Side-chain replacements in a minibinder against a DUF86 domain-containing protein

The target was a DUF86 domain-containing protein with the sequence: MQPNSRESGYLWDMLQAAIRLQEFTAGLSYEAYLESILLQSAVERQLEILGEAARRMSDDFRQAHPEIPWSDIIGQRNVIAHQYEEIRQERIWSVVTSDIPTLITQLEPLIPPLPPEIE

The starting binder had 80 residues: MSEEDYTEEERLVLAYEEAELEEAREKFREGVPAPQSGFGPDGEPYTPEEIEEFNKDDVAQLERHIARLKRRFERKRERQ

The predicted pose of the binder on its target:
Amino acid sequence: MQPNSRESGYLWDMLQAAIRLQEFTAGLSYEAYLESILLQSAVERQLEILGEAARRMSDDFRQAHPEIPWSDIIGQRNVIAHQYEEIRQERIWSVVTSDIPTLITQLEPLIPPLPPEIE
Amino acid sequence: MSEEDYTEEERLVLAYEEAELEEAREKFREGVPAPQSGFGPDGEPYTPEEIEEFNKDDVAQLERHIARLKRRFERKRERQ
């Protein structure tokens, strides 16, 4: 199912957030991540952005692409945004290191090449 | 409201996120397209109203994030 213009924007937001998550954690150990409140803050923000874009995606599009773990993505955002006492860095680290690379490969083919960038 | 001393790292994180918030507000004021996208992948531009909504969501998300960080830092002191 091809996304419409608004859905394509949400997919783009998801992809960029996922790429940033990989960049932020590249080459780091879990211990290094735990020692950096700045990295934890940055990762949590990108997960919230990712989940908000996923939440805004139409129900029809989400049902057409069940390979993407929509409910897990949105659920992680809900914990970060509303249940901050339940945030577990081990779970976040697992999502970023184990699930995000797969999500990127699933998102890239859904987003056609963009037109030349306007500054 | 009891003011707890933030650690040096906590203060630096808050300063960083507040600078990000200022930048997001400046981009919105200048009319710069949202960092996420100014166009859909099929080349259709978003309307000015859609761009404005995306920029406002960016600012709101950063405001919530900063508030959450402050509450987390205060909770850490309770646990010692």

The site was mostly helical. One region, around target Ile37, Leu38, Ser41, Glu44 and Arg45, met the binder's two helices. Another, around target Arg6, Ser8, Gly9, Trp12 and Pro112, met the binder's connecting loop and the start of its second helix. All structures and binding effects described here were computed, not measured, and may be mistaken. Each variant was made from the best design so far, called the parent.

The first variant, Glu9Leu, ranked worse than the starting design. In the binder's first helix, Glu9 had rested against target Ile37 and hydrogen-bonded to its backbone. A leucine side chain cannot make that bond, which may explain the result, although the variant could not be placed reliably on the target.

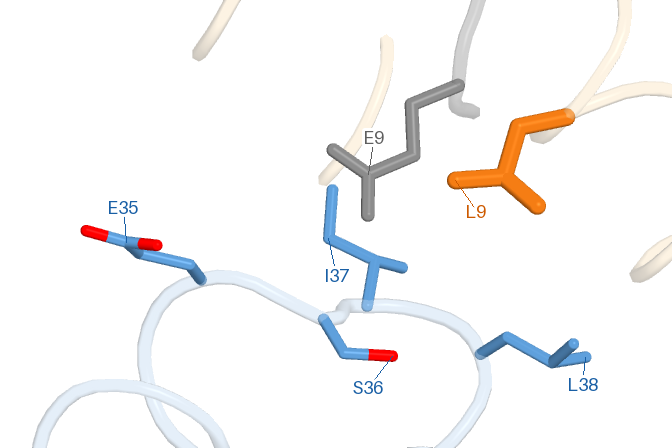
Glu9Leu is shown near target Ile37 and Leu38, with the old side chain gray, the new one orange and target residues blue. Throughout, dashed lines are the polar contacts of just the one model drawn; a bond that most other predictions lack is treated as absent in the text.

Phe39Gln and Phe54Gly together decreased predicted affinity. Binder Phe39, in the loop, had only grazed target Pro115, and Phe54, in the second helix, had lightly touched target Tyr10 and Arg56. No dependable pose emerged. Glycine may have destabilized the helix, but neither replacement was tested alone.

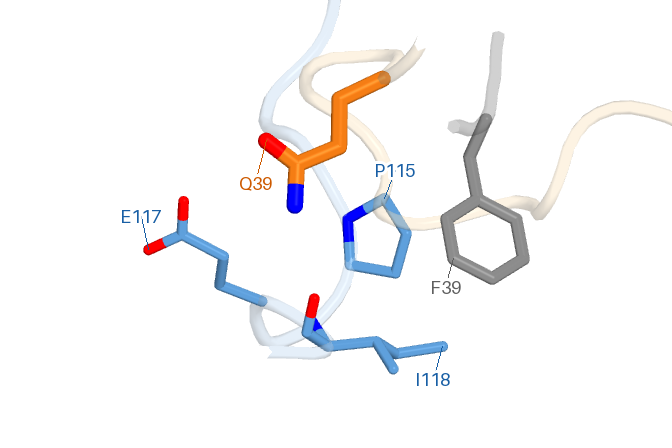
Phe39Gln is shown near target Pro115, Glu117 and Ile118, with the variant laid onto the parent's pose.

The combination of Val13Leu and Arg68Phe had a negative predicted effect. Binder Val13 had sat against target Ile37 and Leu38, and binder Arg68 against target Ile80 and Tyr84. Changing the shape of either side chain could have disturbed this packing, but the new arrangement was uncertain.

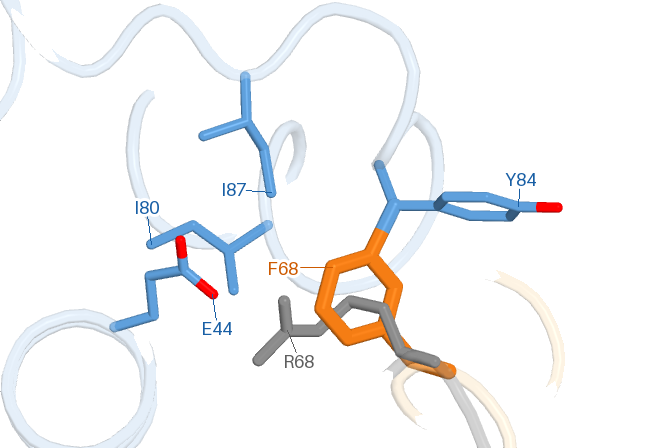
Arg68Phe is shown with target Glu44, Ile80 and Tyr84.

Gly40Tyr improved predicted binding, and the variant became the parent. The loop glycine had brushed target Pro115, whereas the tyrosine brushed target Gly9. Elsewhere, binder Tyr46 gained packing against target Arg6, and binder Arg71 lost its packing against target Tyr84. The tyrosine's own light contact explained little; replacing a flexible glycine may have helped to settle the loop.

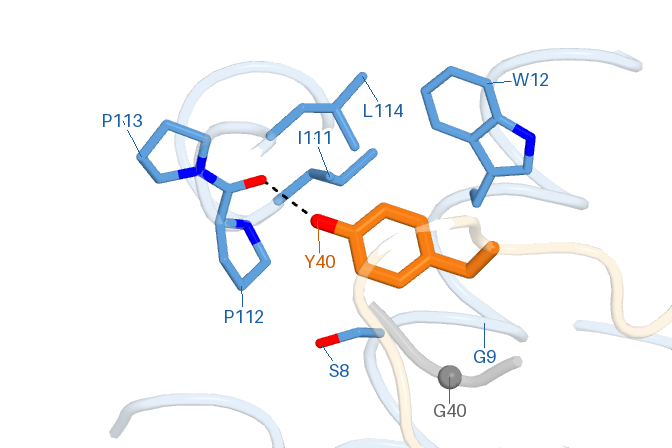
Gly40Tyr is shown near target Gly9, Trp12 and Pro112, with the old binder laid onto the new pose.

With Asp42Gln and Leu69Ala, predicted binding was essentially unchanged, and neither was kept. Loop position 42, previously without a lasting contact, now just reached target Pro112 and Pro113, while the short alanine gave up leucine's packing against target Ser41. New contacts elsewhere, including a salt bridge from binder Glu20 to target Arg45, may have offset that loss.

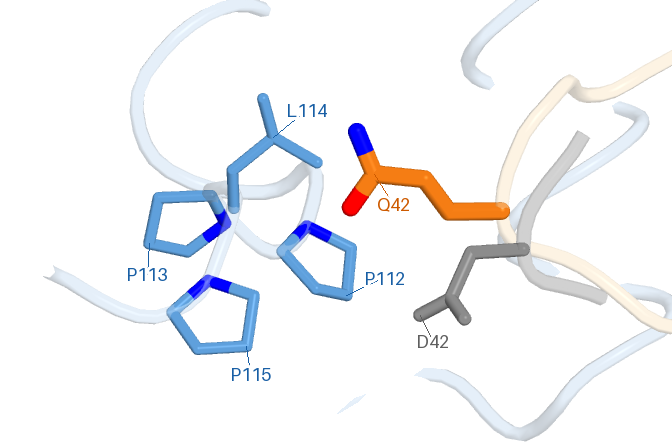
Asp42Gln is shown beside target Pro112 and Pro113.

Glu17Phe ranked about level with the parent and was set aside. In the first helix, a hydrogen bond to target Ser41 gave way to ring packing against target Ser41, Ala42 and Arg45. Among other changes, binder His65 also lost a hydrogen bond to that serine. The added packing apparently did no more than repay the lost interactions.

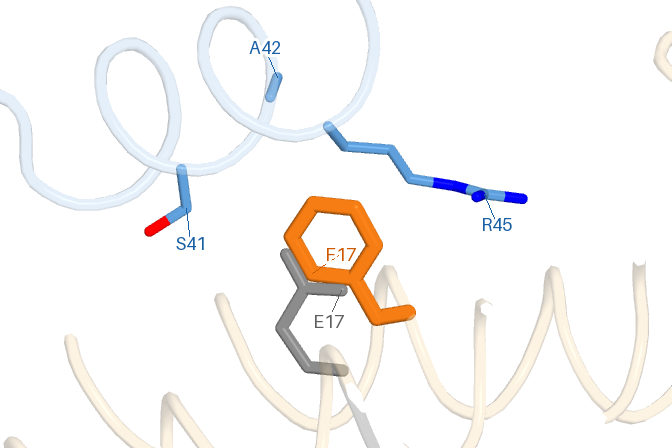
Glu17Phe is shown with target Ser41, Ala42 and Arg45.

Glu9Val was expected to reduce affinity greatly. The variant had no trustworthy pose, and valine, like leucine, could not reproduce glutamate's hydrogen bond to the backbone of target Ile37. The two results suggested that a hydrophobic side chain was not enough here, even beside a hydrophobic target residue.

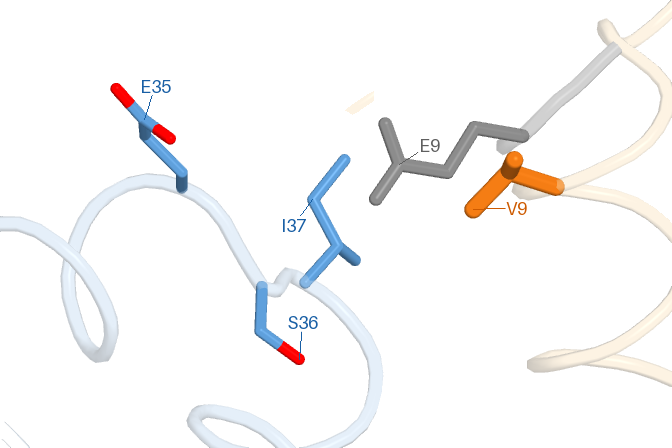
Glu9Val is shown near target Glu35, Ser36 and Ile37.

Val13Leu, now made alone, ranked far worse. Valine had fitted against target Ile37 and Leu38, whereas the leucine variant could not be positioned with confidence. Both side chains are hydrophobic, so leucine's greater length or different branching was the likely difficulty. This replacement might also have accounted for the earlier paired result, leaving the effect of Arg68Phe unknown.

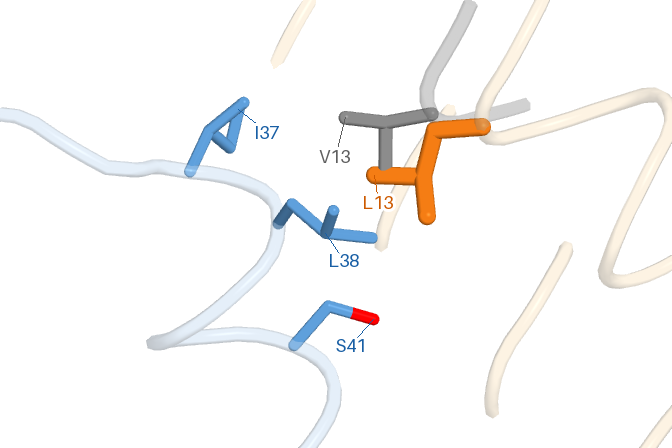
Val13Leu is shown with target Ile37, Leu38 and Ser41.

Tyr46Ile with His65Phe brought a large increase in predicted affinity, and both were carried forward. Binder Tyr46 had leaned on target Arg6, but isoleucine found no regular partner. In the second helix, His65 had hydrogen-bonded to target Ser41; phenylalanine instead lay against target Glu44 and Arg45, whose charged tips sit on hydrocarbon stems that can support a ring. The binder shifted, bringing its Tyr40 against target Ser5 and Arg6, while its Tyr16 left target Leu38. Either replacement, or the repositioning they produced together, could have supplied the gain.

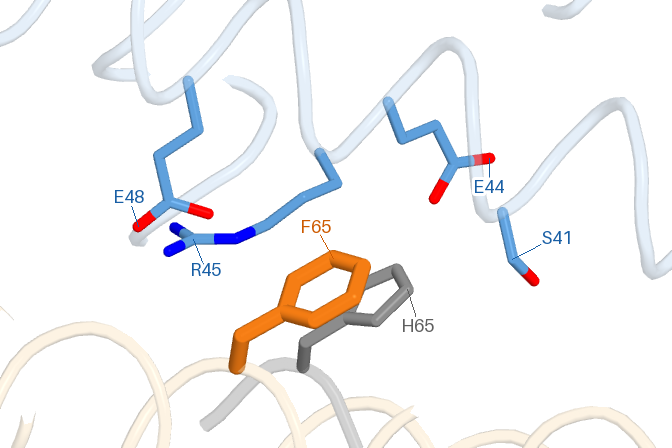
His65Phe is shown among target Ser41, Glu44, Arg45 and Glu48.

The predicted effect of Gly38Arg was strongly negative. Where the loop glycine had made no stable contact, arginine lay along target Leu114 and Pro115 and formed a salt bridge with target Glu117. However, the binder moved, and its Pro41 lost contact with target Ser8, Gly9 and Trp12. The new interactions were probably worth less than the packing they displaced.

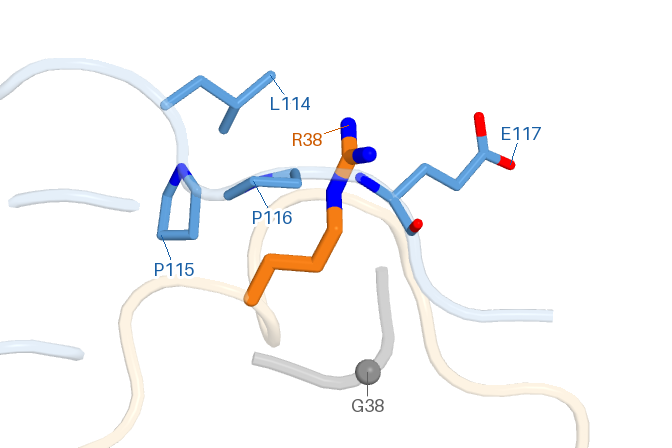
Gly38Arg is shown near target Leu114, Pro115 and Glu117, with the old binder laid onto the new pose.

Tyr16Leu was expected to enhance affinity and gave the next parent. This first-helix tyrosine no longer had a steady partner, and leucine only grazed target Leu38. Nearby, binder Val13 gained packing against target Ser41, and binder Glu20 formed a salt bridge with target Arg45, although some contacts elsewhere were lost. The smaller side chain may have let the helix sit more favorably.

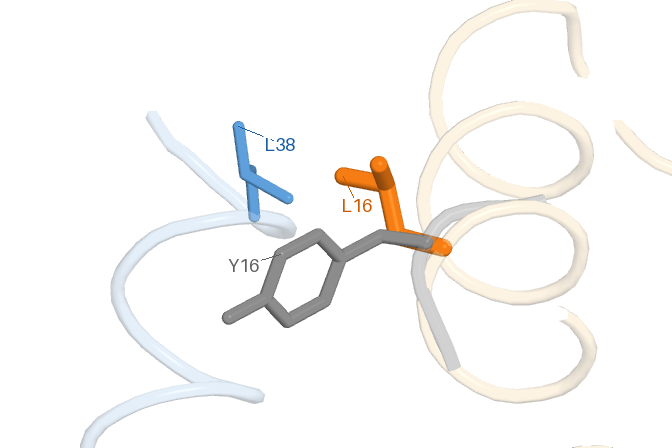
Tyr16Leu is shown beside target Leu38.

Tyr40Ser sharply reduced predicted binding. The tyrosine had packed against target Ser5 and Arg6, but serine scarcely reached the former. The pose changed, and binder Pro41 again came away from target Ser8, Gly9 and Trp12. Since tyrosine had now outranked both glycine and serine, its bulk probably helped to hold the loop in place.

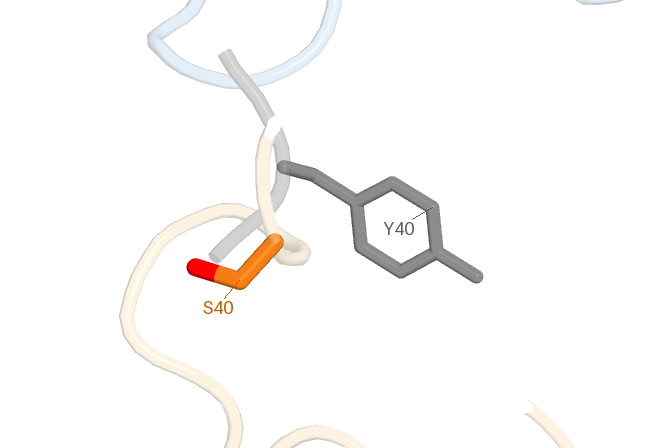
Tyr40Ser is shown with the old binder laid onto the new pose and no target residue close enough to draw.

Arg79Lys made no appreciable difference to predicted affinity, so the parent was retained. Neither side chain engaged the target consistently from the end of the second helix, and the positive charge was conserved.

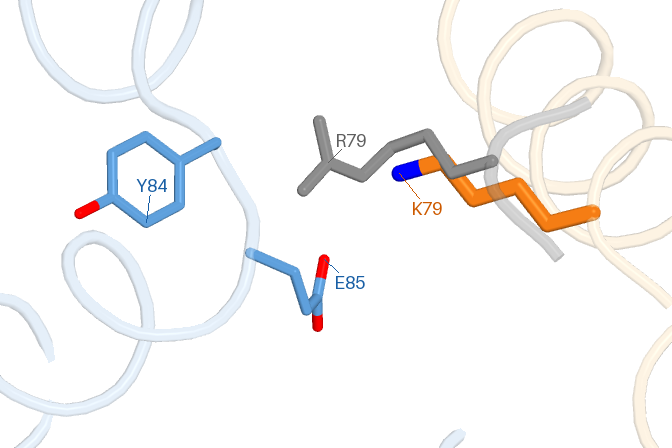
Arg79Lys is shown with target Tyr84 and Glu85.

With Glu50Thr, predicted affinity decreased steeply. Binder Glu50, early in the second helix, had formed a salt bridge with target Arg6. Threonine is shorter, uncharged and less suited to helices. Loss of the charge pair was a plausible cause, though there was no reliable pose to inspect.

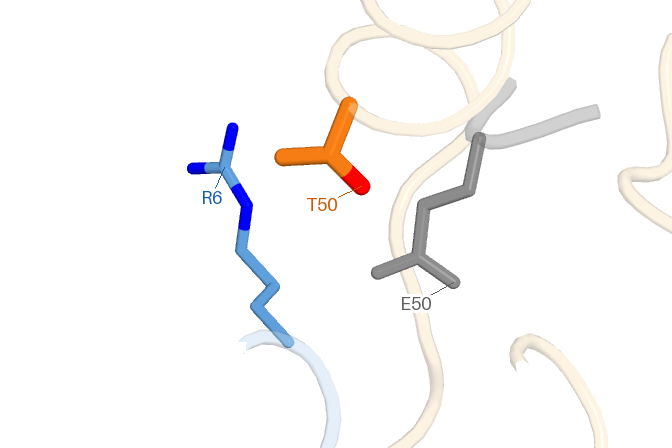
Glu50Thr is shown beside target Arg6.

The Pro41Gln variant ranked far below the parent. Proline had nestled against target Ser8, Gly9 and Trp12, whereas glutamine held no lasting contact. The binder shifted, and its neighboring Tyr40 and Asp42 lost packing too. Proline's compact ring probably both suited this surface and restrained the loop in a way that flexible, polar glutamine could not.

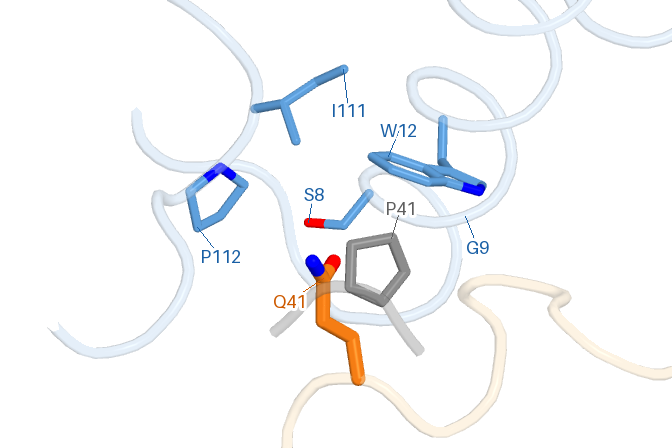
Pro41Gln is shown near target Ser8, Gly9 and Trp12.

Arg72His left predicted binding about the same and was not adopted. This second-helix arginine had formed a salt bridge with target Glu44. Histidine instead lay against target Tyr84 and Glu85 and hydrogen-bonded to the latter, apparently an even exchange.

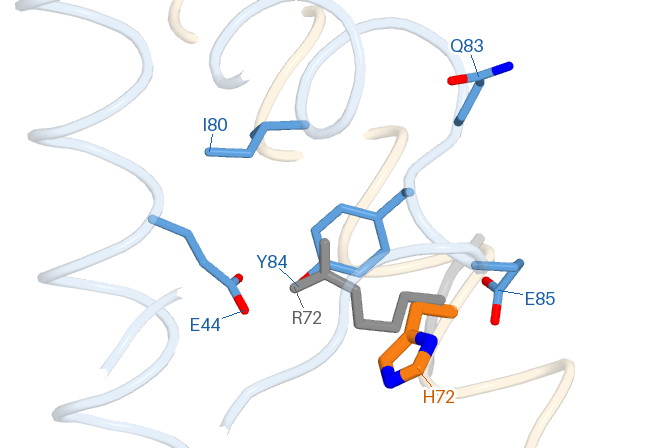
Arg72His is shown with target Glu44, Tyr84 and Glu85.

The best design carried Tyr16Leu, Gly40Tyr, Tyr46Ile and His65Phe. It ranked far better than the start and had a confidently predicted interface. Its sequence was: MSEEDYTEEERLVLALEEAELEEAREKFREGVPAPQSGFYPDGEPITPEEIEEFNKDDVAQLERFIARLKRRFERKRERQ

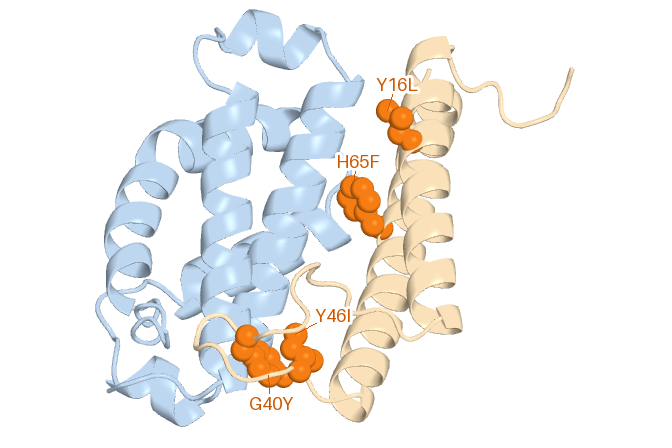
The final complex is shown with the target pale blue, the binder pale orange and the side chains that differ from the start as orange spheres.

Overall, the predictions favored a binder that held both regions of the site. In the first helix, they favored Glu9 for hydrogen bonding to the backbone of target Ile37, compact Val13 against target Ile37 and Leu38, and leucine over tyrosine at position 16. In the loop, they favored bulky Tyr40 against target Ser5 and Arg6, with rigid Pro41 against target Ser8, Gly9 and Trp12. In the second helix, they favored acidic Glu50 opposite target Arg6 and aromatic Phe65 across target Glu44, Arg45 and Glu48, although Phe65 was tested only together with Ile46. Binder Glu20, Glu53 and Asp57 added modelled salt bridges to target Arg45, Arg6 and Arg56, respectively.

The changes to avoid, on the same predictions, were aliphatic side chains at binder position 9, leucine at 13, arginine at 38, small residues at 40, glutamine at 41, threonine at 50, and Phe39Gln combined with Phe54Gly. New contacts did not by themselves raise predicted affinity, and every variant seen to lose the packing of binder position 41 against target Ser8, Gly9 and Trp12 ranked far worse.